# Shaping a minibinder against an alpha/beta hydrolase

The target was an alpha/beta hydrolase family protein from Roseobacteraceae.

Target sequence: MGGRVASLIADDLYASGTIAGLLCLGYPFHSQGKPGTRRTEHLADLRTPTLICQGTRDPFGTQDEVAGYDLSDRISLNWVDNGDHDLKTRKRVTGLTPQDSLMQVCEVAAAWCSTLIKR

Starting binder: MTLEEFKKEYDKEYPDKKIKLNFKKRKKGEIFFIAVTNDNRLLVADENFTDESDALLEINVKDYSEEEIAEALKQSYKFMKAYANQ

Co-folded model of the target and the binder:
């Protein structure tokens, strides 16, 4: 059972009105440091609104690598500047602690979730 | 941190905001995500997810502010890290 099966299940649940969206806090587009192991074809046709919060330096999929991917227009990317796979940034580069960085990501994601939740 | 320690800390910090944990002894997936339901729930899952009963963690966020949702997401992330390390 891989990401392809999970994306098909998510799209079924979205079509039936059960879920409104998907949120990924770090997504493993490929094996760590091995871009040739990319398995992203299931993301090209995803119908479920999706937010991926990804560090620009994430070794499972950097910003430069992902820029060339064929991703569904239902997928939005929130790039965490200088973030790694744990969405951590270096304090000396960004001035942010790891807790501050995660909090900022969760605030963006919460605003996104609020757009999906009826209120 | 173990999943039991996570729940104990969560319940201590947020005694009025209960969560549901679904401890299933099975192979863990590599891909974790949060499904946002139309009935105001956050479902933490991995790629072995087949229906709502497979959710590893469920949080009802009905009537939550954005700040409370952000905190729920932070706790969901902490859960995912604890679960991945089991």
């Amino acid at each position: 059972m891989g990401g392809r099966v999970a994306s098909l299940i998510a799209d079924d649940l979205y079509a039936s009105g059960t879920i409104a969206g998907l949120l990924c806090l770090g997504y493993p587009f490929h094996s760590q440091g091995k871009p040739g192991t990319r398995r992203t074809e299931h993301l090209a046709d995803l119908r479920t609104p999706t937010l991926i919060c990804q560090g620009t330096r994430d070794p499972f999929g950097t910003q430069d690598e992902v820029a060339g991917y064929d991703l569904s227009d239902r997928i939005s990317l929130n790039w965490v500047d200088n973030g790694d796979h744990d969405l951590k940034t270096r304090k000396r580069v960004t001035g942010l602690t790891p807790q501050d960085s995660l909090m900022q990501v969760c605030e963006v994601a919460a605003a996104w979730c609020s757009t999906l939740i009826k209120r | 941190m173990t999943l039991e320690e996570f729940k104990k800390e969560y319940d201590k910090e947020y005694p009025d905001k209960k969560i549901k944990l679904n401890f299933k002894k099975r192979k863990k997936g590599e891909i974790f995500f949060i499904a946002v339901t139309n009935d105001n729930r956050l479902l933490v899952a991995d790629e072995n997810f087949t229906d709502e009963s497979d959710a590893l963690l469920e949080i009802n966020v009905k009537d939550y502010s954005e700040e409370e949702i952000a905190e729920a997401l932070k706790q969901s992330y902490k859960f995912m890290k604890a679960y991945a390390n089991q």

Every structure here was predicted, and every binding outcome was computed from those structures rather than measured.

## The binder's second strand and second helix

The first variant put p.Ile34Leu, p.Ala35His, p.Glu66Asn and p.Leu73Ala into the binder. Its predicted hold was neither tighter nor looser, so the starting design remained the current lead. Leu34 kept the backbone hydrogen bond to target Leu23. Ala73 retained only target Cys106 from leucine's hydrophobic patch, but His35 packed against target Ile19 and Leu22, and Asn66 hydrogen-bonded to target Ser114, perhaps compensating.

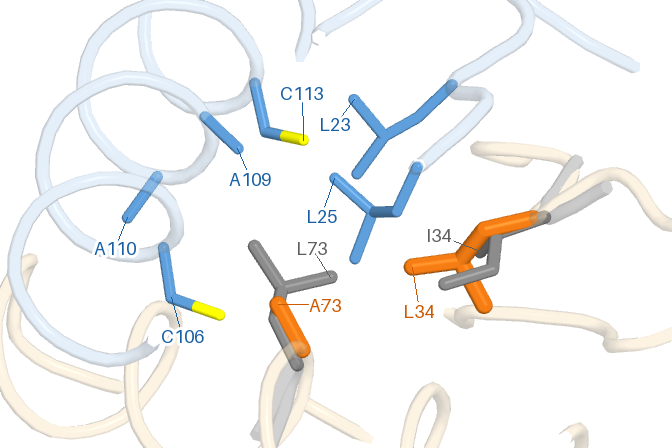
Binder p.Leu73Ala and p.Ile34Leu near target Leu23, Cys106 and Ala110, with old side chains gray, new ones orange and target residues blue. In every panel, a dashed line is a polar contact in that particular model; only those that persist from model to model count as bonds in the text.

Under p.Glu30Lys, p.Phe32Leu, p.Asp63Leu and p.Glu66Lys, interaction was predicted to be strongly disfavoured. No reliable binding arrangement emerged. Of the replaced residues, only Glu66 had packed appreciably, against target Ala111 and Ser114. Removing three acidic side chains also changed the binder's charge, but the cause stayed unresolved.

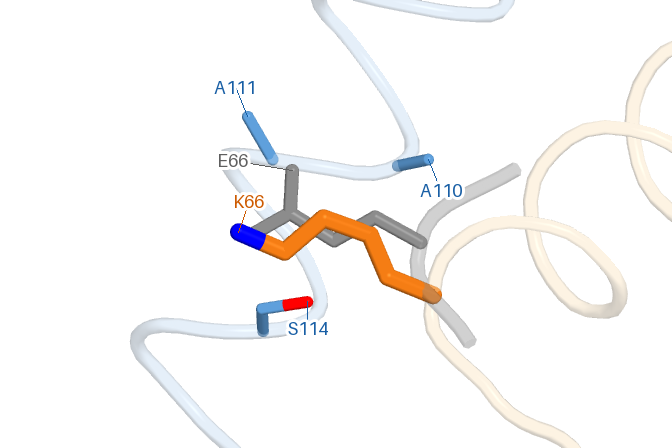
Binder p.Glu66Lys with target Ala110, Ala111 and Ser114.

Judged against the current lead, p.Glu47Phe, p.Asn48Val, p.Leu73Ile and p.Lys74Met conferred essentially no change in modelled binding and were not kept. Ile73 preserved leucine's contacts, while Met74 reached beyond target Leu102 to Met103 and Cys106. Phe47 added target Val5, but contacts with target Thr18 disappeared, possibly cancelling the gains.

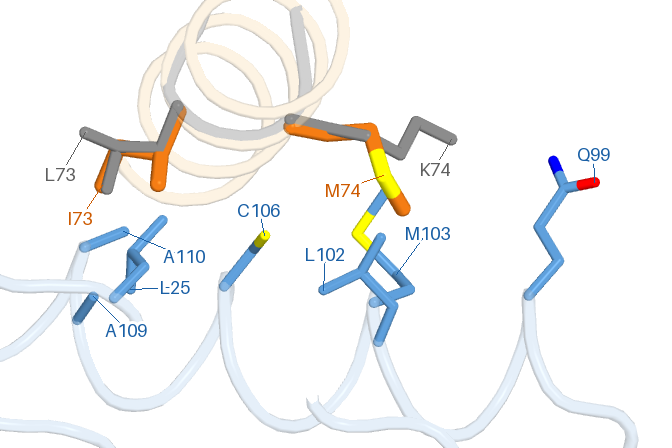
Binder p.Leu73Ile and p.Lys74Met with target Leu102, Met103, Cys106 and Ala110.

With p.Val36Met, p.Thr37Met, p.Asn40Ile and p.Lys74Val, the complex was expected to be far less stable. Val36 had formed backbone hydrogen bonds with target Ala20 and Gly21, the pairing that joins neighbouring strands. Met36 only grazed them, and the binder shifted, losing contact with target Tyr27 and Pro28. A long side chain may have fitted poorly here.

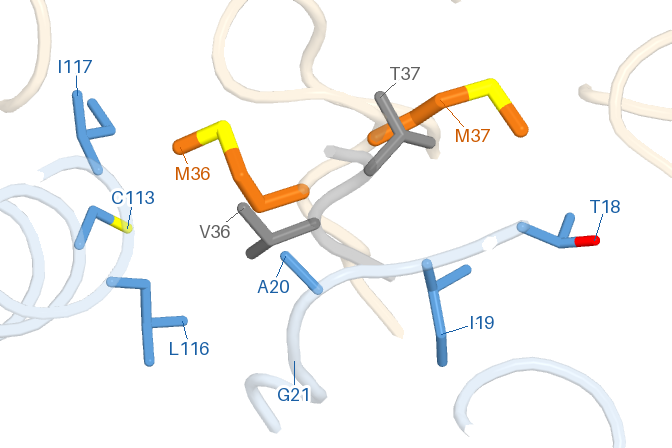
Binder p.Val36Met and p.Thr37Met with target Ile19, Ala20, Gly21 and Ile117.

Next came p.Val36Ile, p.Asn48Asp, p.Asn60Asp and p.Lys74Ile. The predicted hold was about the same, and the current lead stood. Ile36, branched near the backbone like valine and similarly suited to a strand, preserved the pairing and packed against target Leu22, Trp112 and Cys113. Neither aspartate made lasting contact.

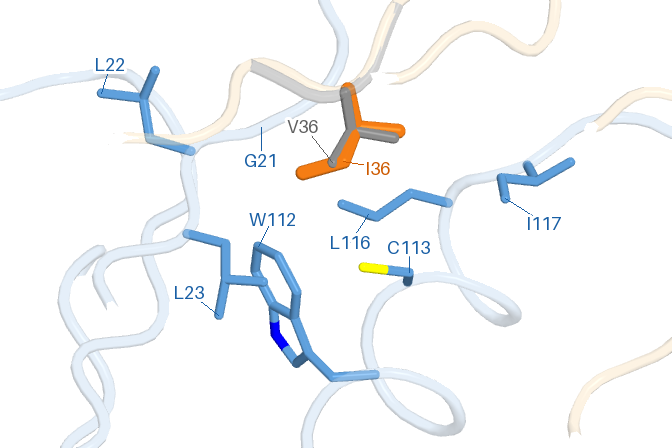
Binder p.Val36Ile with target Gly21, Leu22, Trp112 and Cys113.

Under p.Asn38Lys, p.Val61Ile, p.Lys74Leu and p.Tyr77Lys, modelled interaction was favoured, and this variant became the current lead. Leu74 extended nonpolar packing from target Leu102 to Met103 and Cys106. Lys77 hydrogen-bonded to the backbone of target Leu25 instead of Asp86. Lys38 lost asparagine's bonds to target Gly17 and Ile19 but kept the backbone bond to Thr18. Similar packing at 74 had appeared before without benefit, so it could not alone explain the gain.

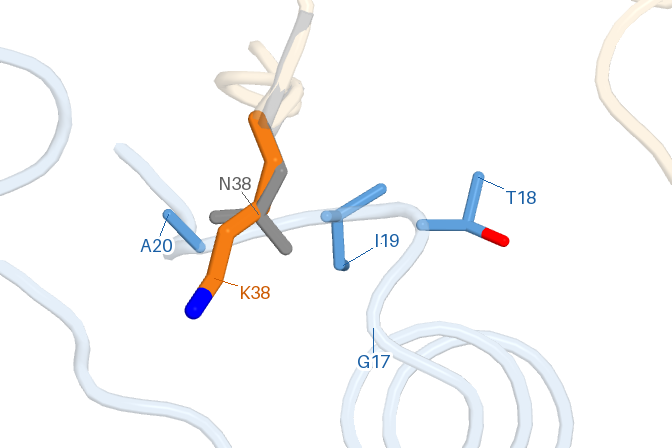
Binder p.Asn38Lys with target Gly17, Thr18, Ile19 and Ala20.

Against this new lead, p.Val36Glu, p.Ile69Leu, p.Leu74Glu and p.Lys77Met conferred greatly diminished predicted binding. Glu36 kept the strand pairing but placed a carboxylate against target Cys113 and Ile117. Glu74 put another against target Leu102 and Met103, and Met77 lost the bond to target Leu25. Shielding charges from water without partners was a plausible cost.

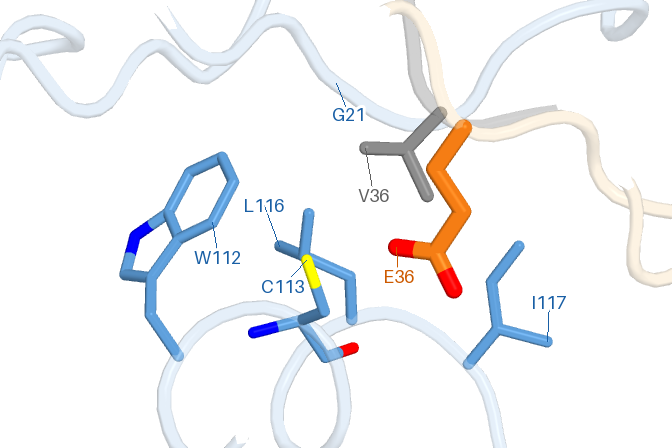
Binder p.Val36Glu with target Gly21, Cys113 and Ile117.

With p.Ala35Lys, p.Glu66Leu, p.Ile69Phe and p.Ala70Asp, the modelled complex was much less stable. Ala70 had rested on target Cys106 and Glu107, and aspartate brought a like charge close to that glutamate, suggesting repulsion. Leu66 lost the hydrogen bond to target Ser114, while Phe69 added contact with target Cys113.

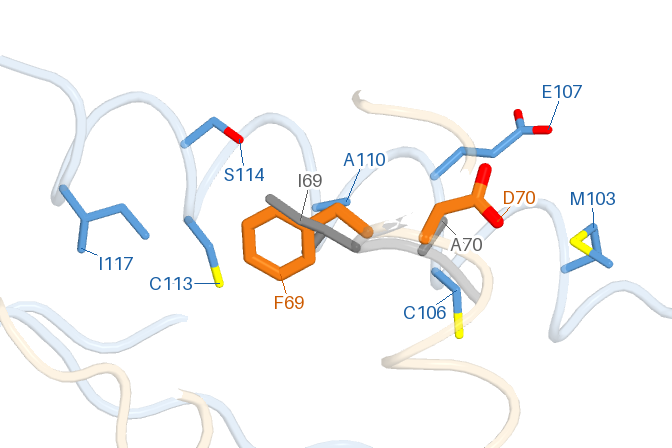
Binder p.Ala70Asp and p.Ile69Phe with target Cys106, Glu107, Ala110 and Cys113.

The next variant carried p.Thr50Trp, p.Ala70Lys, p.Lys77Pro and p.Lys81Tyr. Its predicted hold was far looser. Despite its opposite charge, Lys70 packed against target Glu107 without forming a salt bridge. Tyr81 abandoned the salt bridge to target Asp86. Pro77 lost target Leu25 and, lacking a backbone amide hydrogen, may have disturbed the binder's helix.

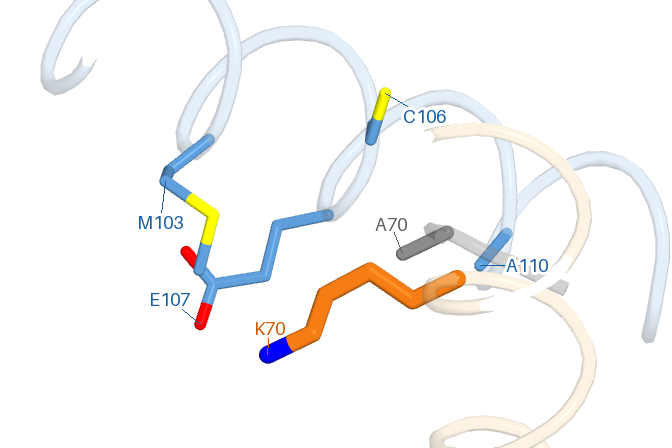
Binder p.Ala70Lys with target Met103, Cys106 and Glu107.

Under p.Ile31Leu, p.Ala35Gln, p.Thr37Asn and p.Leu73Phe, predicted interaction was heavily disfavoured, and the binder could not be placed with confidence. Leu73 had nestled against target Leu23, Cys106, Ala109 and Ala110. Since alanine and isoleucine had been tolerated there, an aromatic ring may have been too bulky, though the other replacements could have contributed.

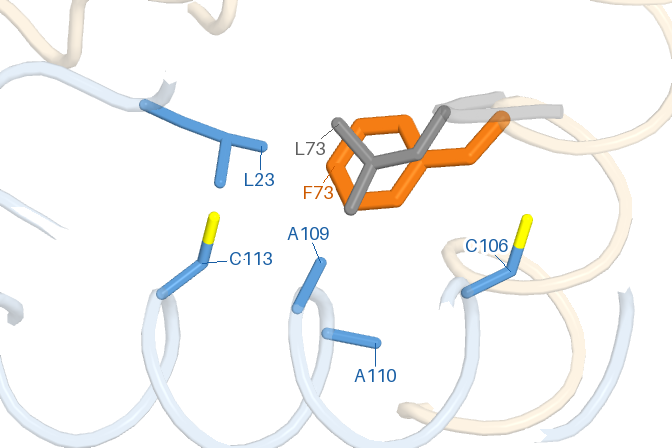
Binder p.Leu73Phe with target Leu23, Cys106, Ala109 and Ala110.

## The paired strands and neighbouring loops

Relative to the current lead, p.Ile34Met, p.Thr37Val, p.Phe49Leu and p.Ile61Tyr conferred diminished computed binding. Met34 kept its backbone bond to target Leu23 and also reached Leu25. However, the smaller Leu49 held target Leu13 without Ile9, and Lys38 lost its backbone bond to target Thr18. Those losses may have outweighed the added packing.

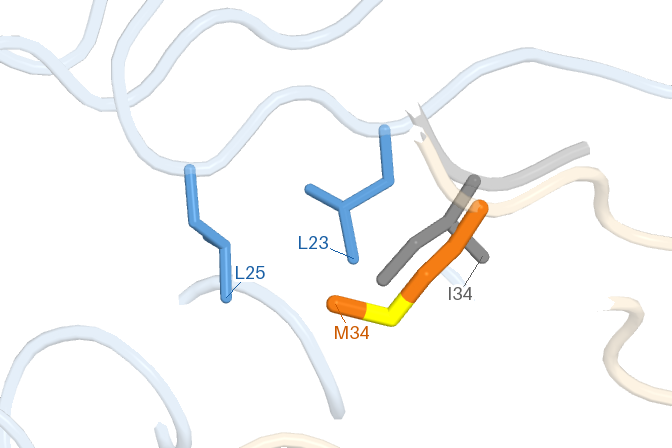
Binder p.Ile34Met with target Leu23 and Leu25.

With p.Ile34Glu, p.Asn40Ile, p.Glu52Lys and p.Ala70Gly, the complex was expected to be far less stable, and its geometry was uncertain. Ile34 had packed on target Leu23, an unpromising partner for a charge. Glycine removed the methyl group facing target Cys106 and Glu107, and generally weakens helices. Either could have mattered.

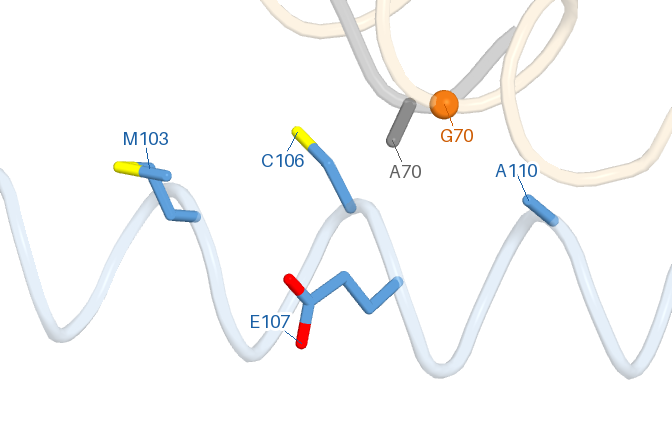
Binder p.Ala70Gly with target Cys106, Glu107 and Ala110.

Then came p.Val36Glu, p.Lys38Leu, p.Ile61Val and p.Ala70Val. The predicted hold was much looser, again without a dependable model. Glutamate at 36 had now accompanied two large losses, consistent with its nonpolar surroundings. Valine may also have crowded the spot where Ala70 met target Cys106 and Glu107.

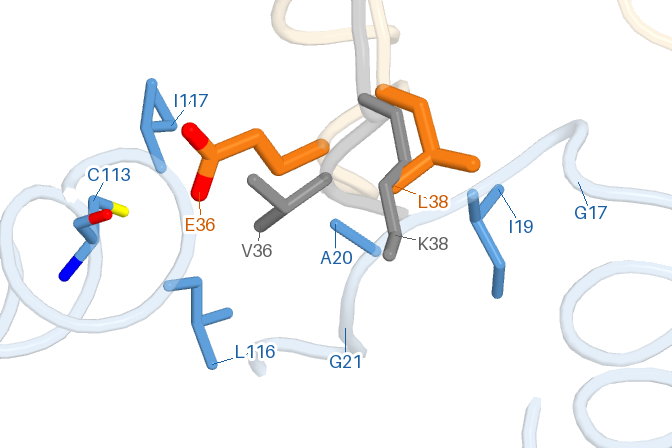
Binder p.Val36Glu and p.Lys38Leu with target Ile19, Ala20, Gly21 and Ile117.

Under p.Lys18Glu, p.Ile31Glu, p.Ala35Leu and p.Glu47Asp, predicted interaction was favoured, making this variant the current lead. Glu31 gave up target Tyr27 but hydrogen-bonded to His85, so this carboxylate had a polar partner. Leu35 packed against target Ile19, which alanine had only brushed. Asp47 stayed on target Gly2, and Glu18 made no lasting contact. The new bond and packing plausibly helped, though neither was tested alone.

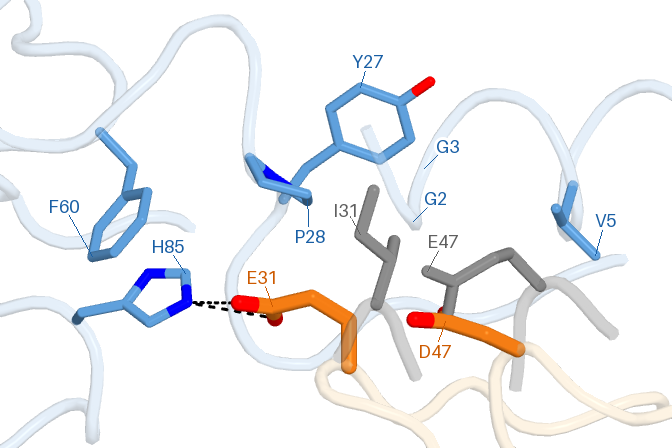
Binder p.Ile31Glu and p.Glu47Asp with target Gly2, Tyr27, Pro28 and His85.

## The helix face and the loops around the target's N-terminus

Judged against that lead, p.Leu35Glu, p.Ile69Val, p.Leu74Phe and p.Lys77Gly conferred sharply diminished modelled binding. Glu35 set a charge against target Ile19, and Gly77 lost contact with target Leu102 while probably loosening the helix. Phe74 added target Gln99 and Val69 retained target Ala110, so extra contact did not guarantee a better prediction.

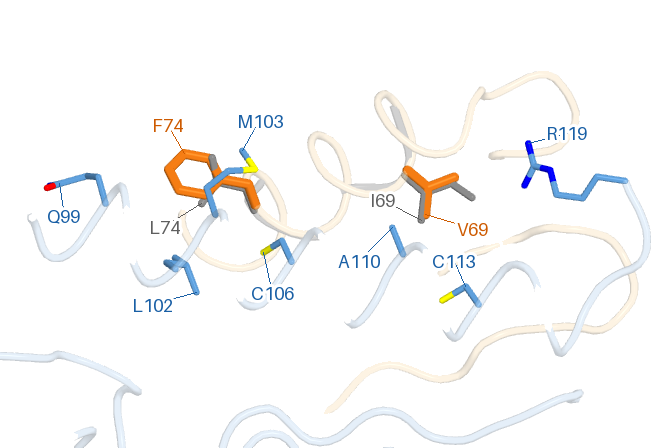
Binder p.Leu74Phe and p.Ile69Val with target Gln99, Leu102, Met103 and Ala110.

With p.Glu31Pro, p.Asp47Asn, p.Phe49Trp and p.Glu71Lys, the predicted complex was less stable. Pro31 kept target Pro28 but lost the His85 hydrogen bond, and Asn47 no longer rested on target Gly2. Trp49 preserved contact with target Ile9 and Leu13, making the changes at 31 and 47 the more evident suspects.

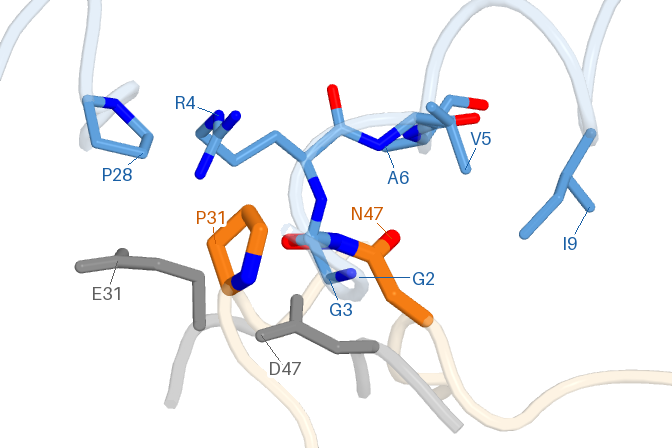
Binder p.Glu31Pro and p.Asp47Asn with target Gly2, Gly3 and Pro28.

Another variant combined p.Lys38Glu, p.Ile69Val, p.Leu73Ile and p.Leu74Ile. Its modelled hold was about equal, and the current lead was retained. Glu38 kept the backbone bond to target Thr18 despite the charge reversal. The three helix replacements largely preserved nonpolar packing, although Ile74 lost target Leu102 and Val69 gained target Cys113.

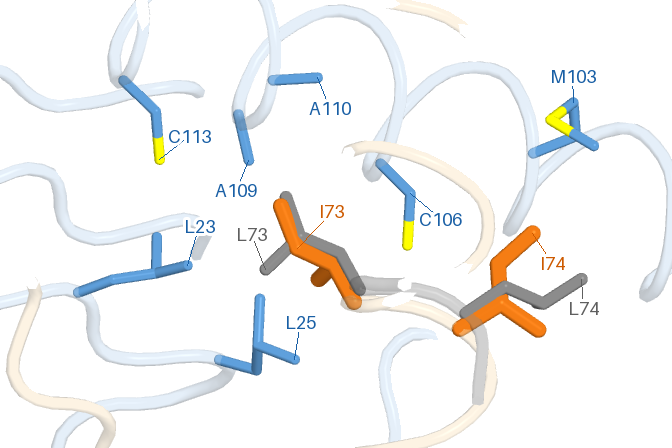
Binder p.Leu73Ile and p.Leu74Ile with target Leu23, Met103, Cys106 and Ala110.

Under p.Asp47Leu, p.Ile69Pro, p.Ala70Ile and p.Lys77Arg, interaction was predicted to be strongly disfavoured, with no trustworthy placement of the binder. Proline could have distorted the helix where Ile69 had met target Ala110, and isoleucine may have overfilled alanine's place beside target Cys106 and Glu107.

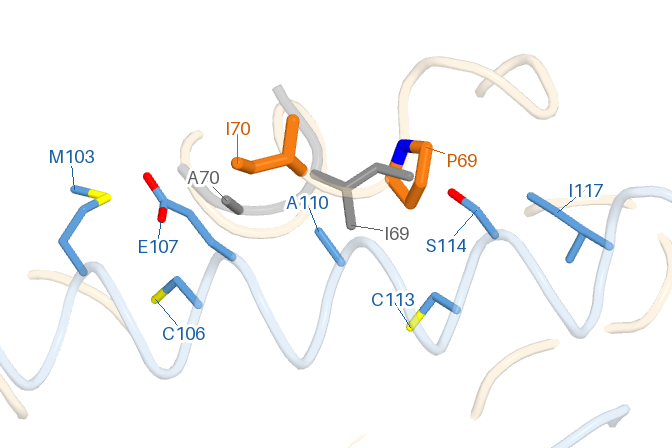
Binder p.Ala70Ile and p.Ile69Pro with target Cys106, Glu107 and Ala110.

## The whole interface

The best design overall carried p.Asn38Lys, p.Val61Ile, p.Lys74Leu and p.Tyr77Lys together with p.Lys18Glu, p.Ile31Glu, p.Ala35Leu and p.Glu47Asp. It was predicted to bind better than the starting design, with a confidently modelled interface.

Final binder: MTLEEFKKEYDKEYPDKEIKLNFKKRKKGEEFFILVTKDNRLLVADDNFTDESDALLEINIKDYSEEEIAEALLQSKKFMKAYANQ

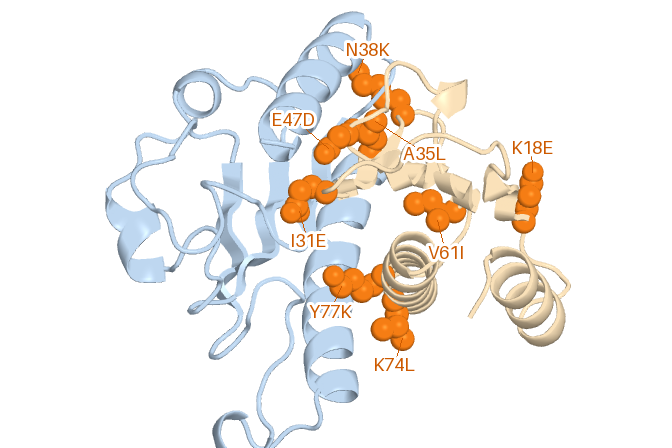
The final complex, with the target pale blue, the binder pale orange and side chains that differ from the start as orange spheres.

Because replacements always came in groups, individual preferences remained inferences. The predictions favoured a binder strand paired through positions 34 and 36 with target Leu23, Gly21 and Ala20, continuing through the backbone of 38 to target Thr18. Suitable side chains were isoleucine or leucine at 34, leucine at 35 and valine or isoleucine at 36, while 38 accepted either charge. In the loops, they favoured Glu31 beside target His85 and Phe49 over target Ile9 and Leu13.

On the binder's helix, the predictions favoured a polar residue at 66 near target Ser114, medium aliphatic residues at 69, 73 and 74 against the target surface from Leu102 to Ala110, and lysine at 77. Alanine at 70 looked especially worth keeping, since every variant that replaced it fared far worse. The features to avoid were unpartnered charges against nonpolar surfaces, aromatic bulk at 69, 73 or 74, and proline or glycine within this helix.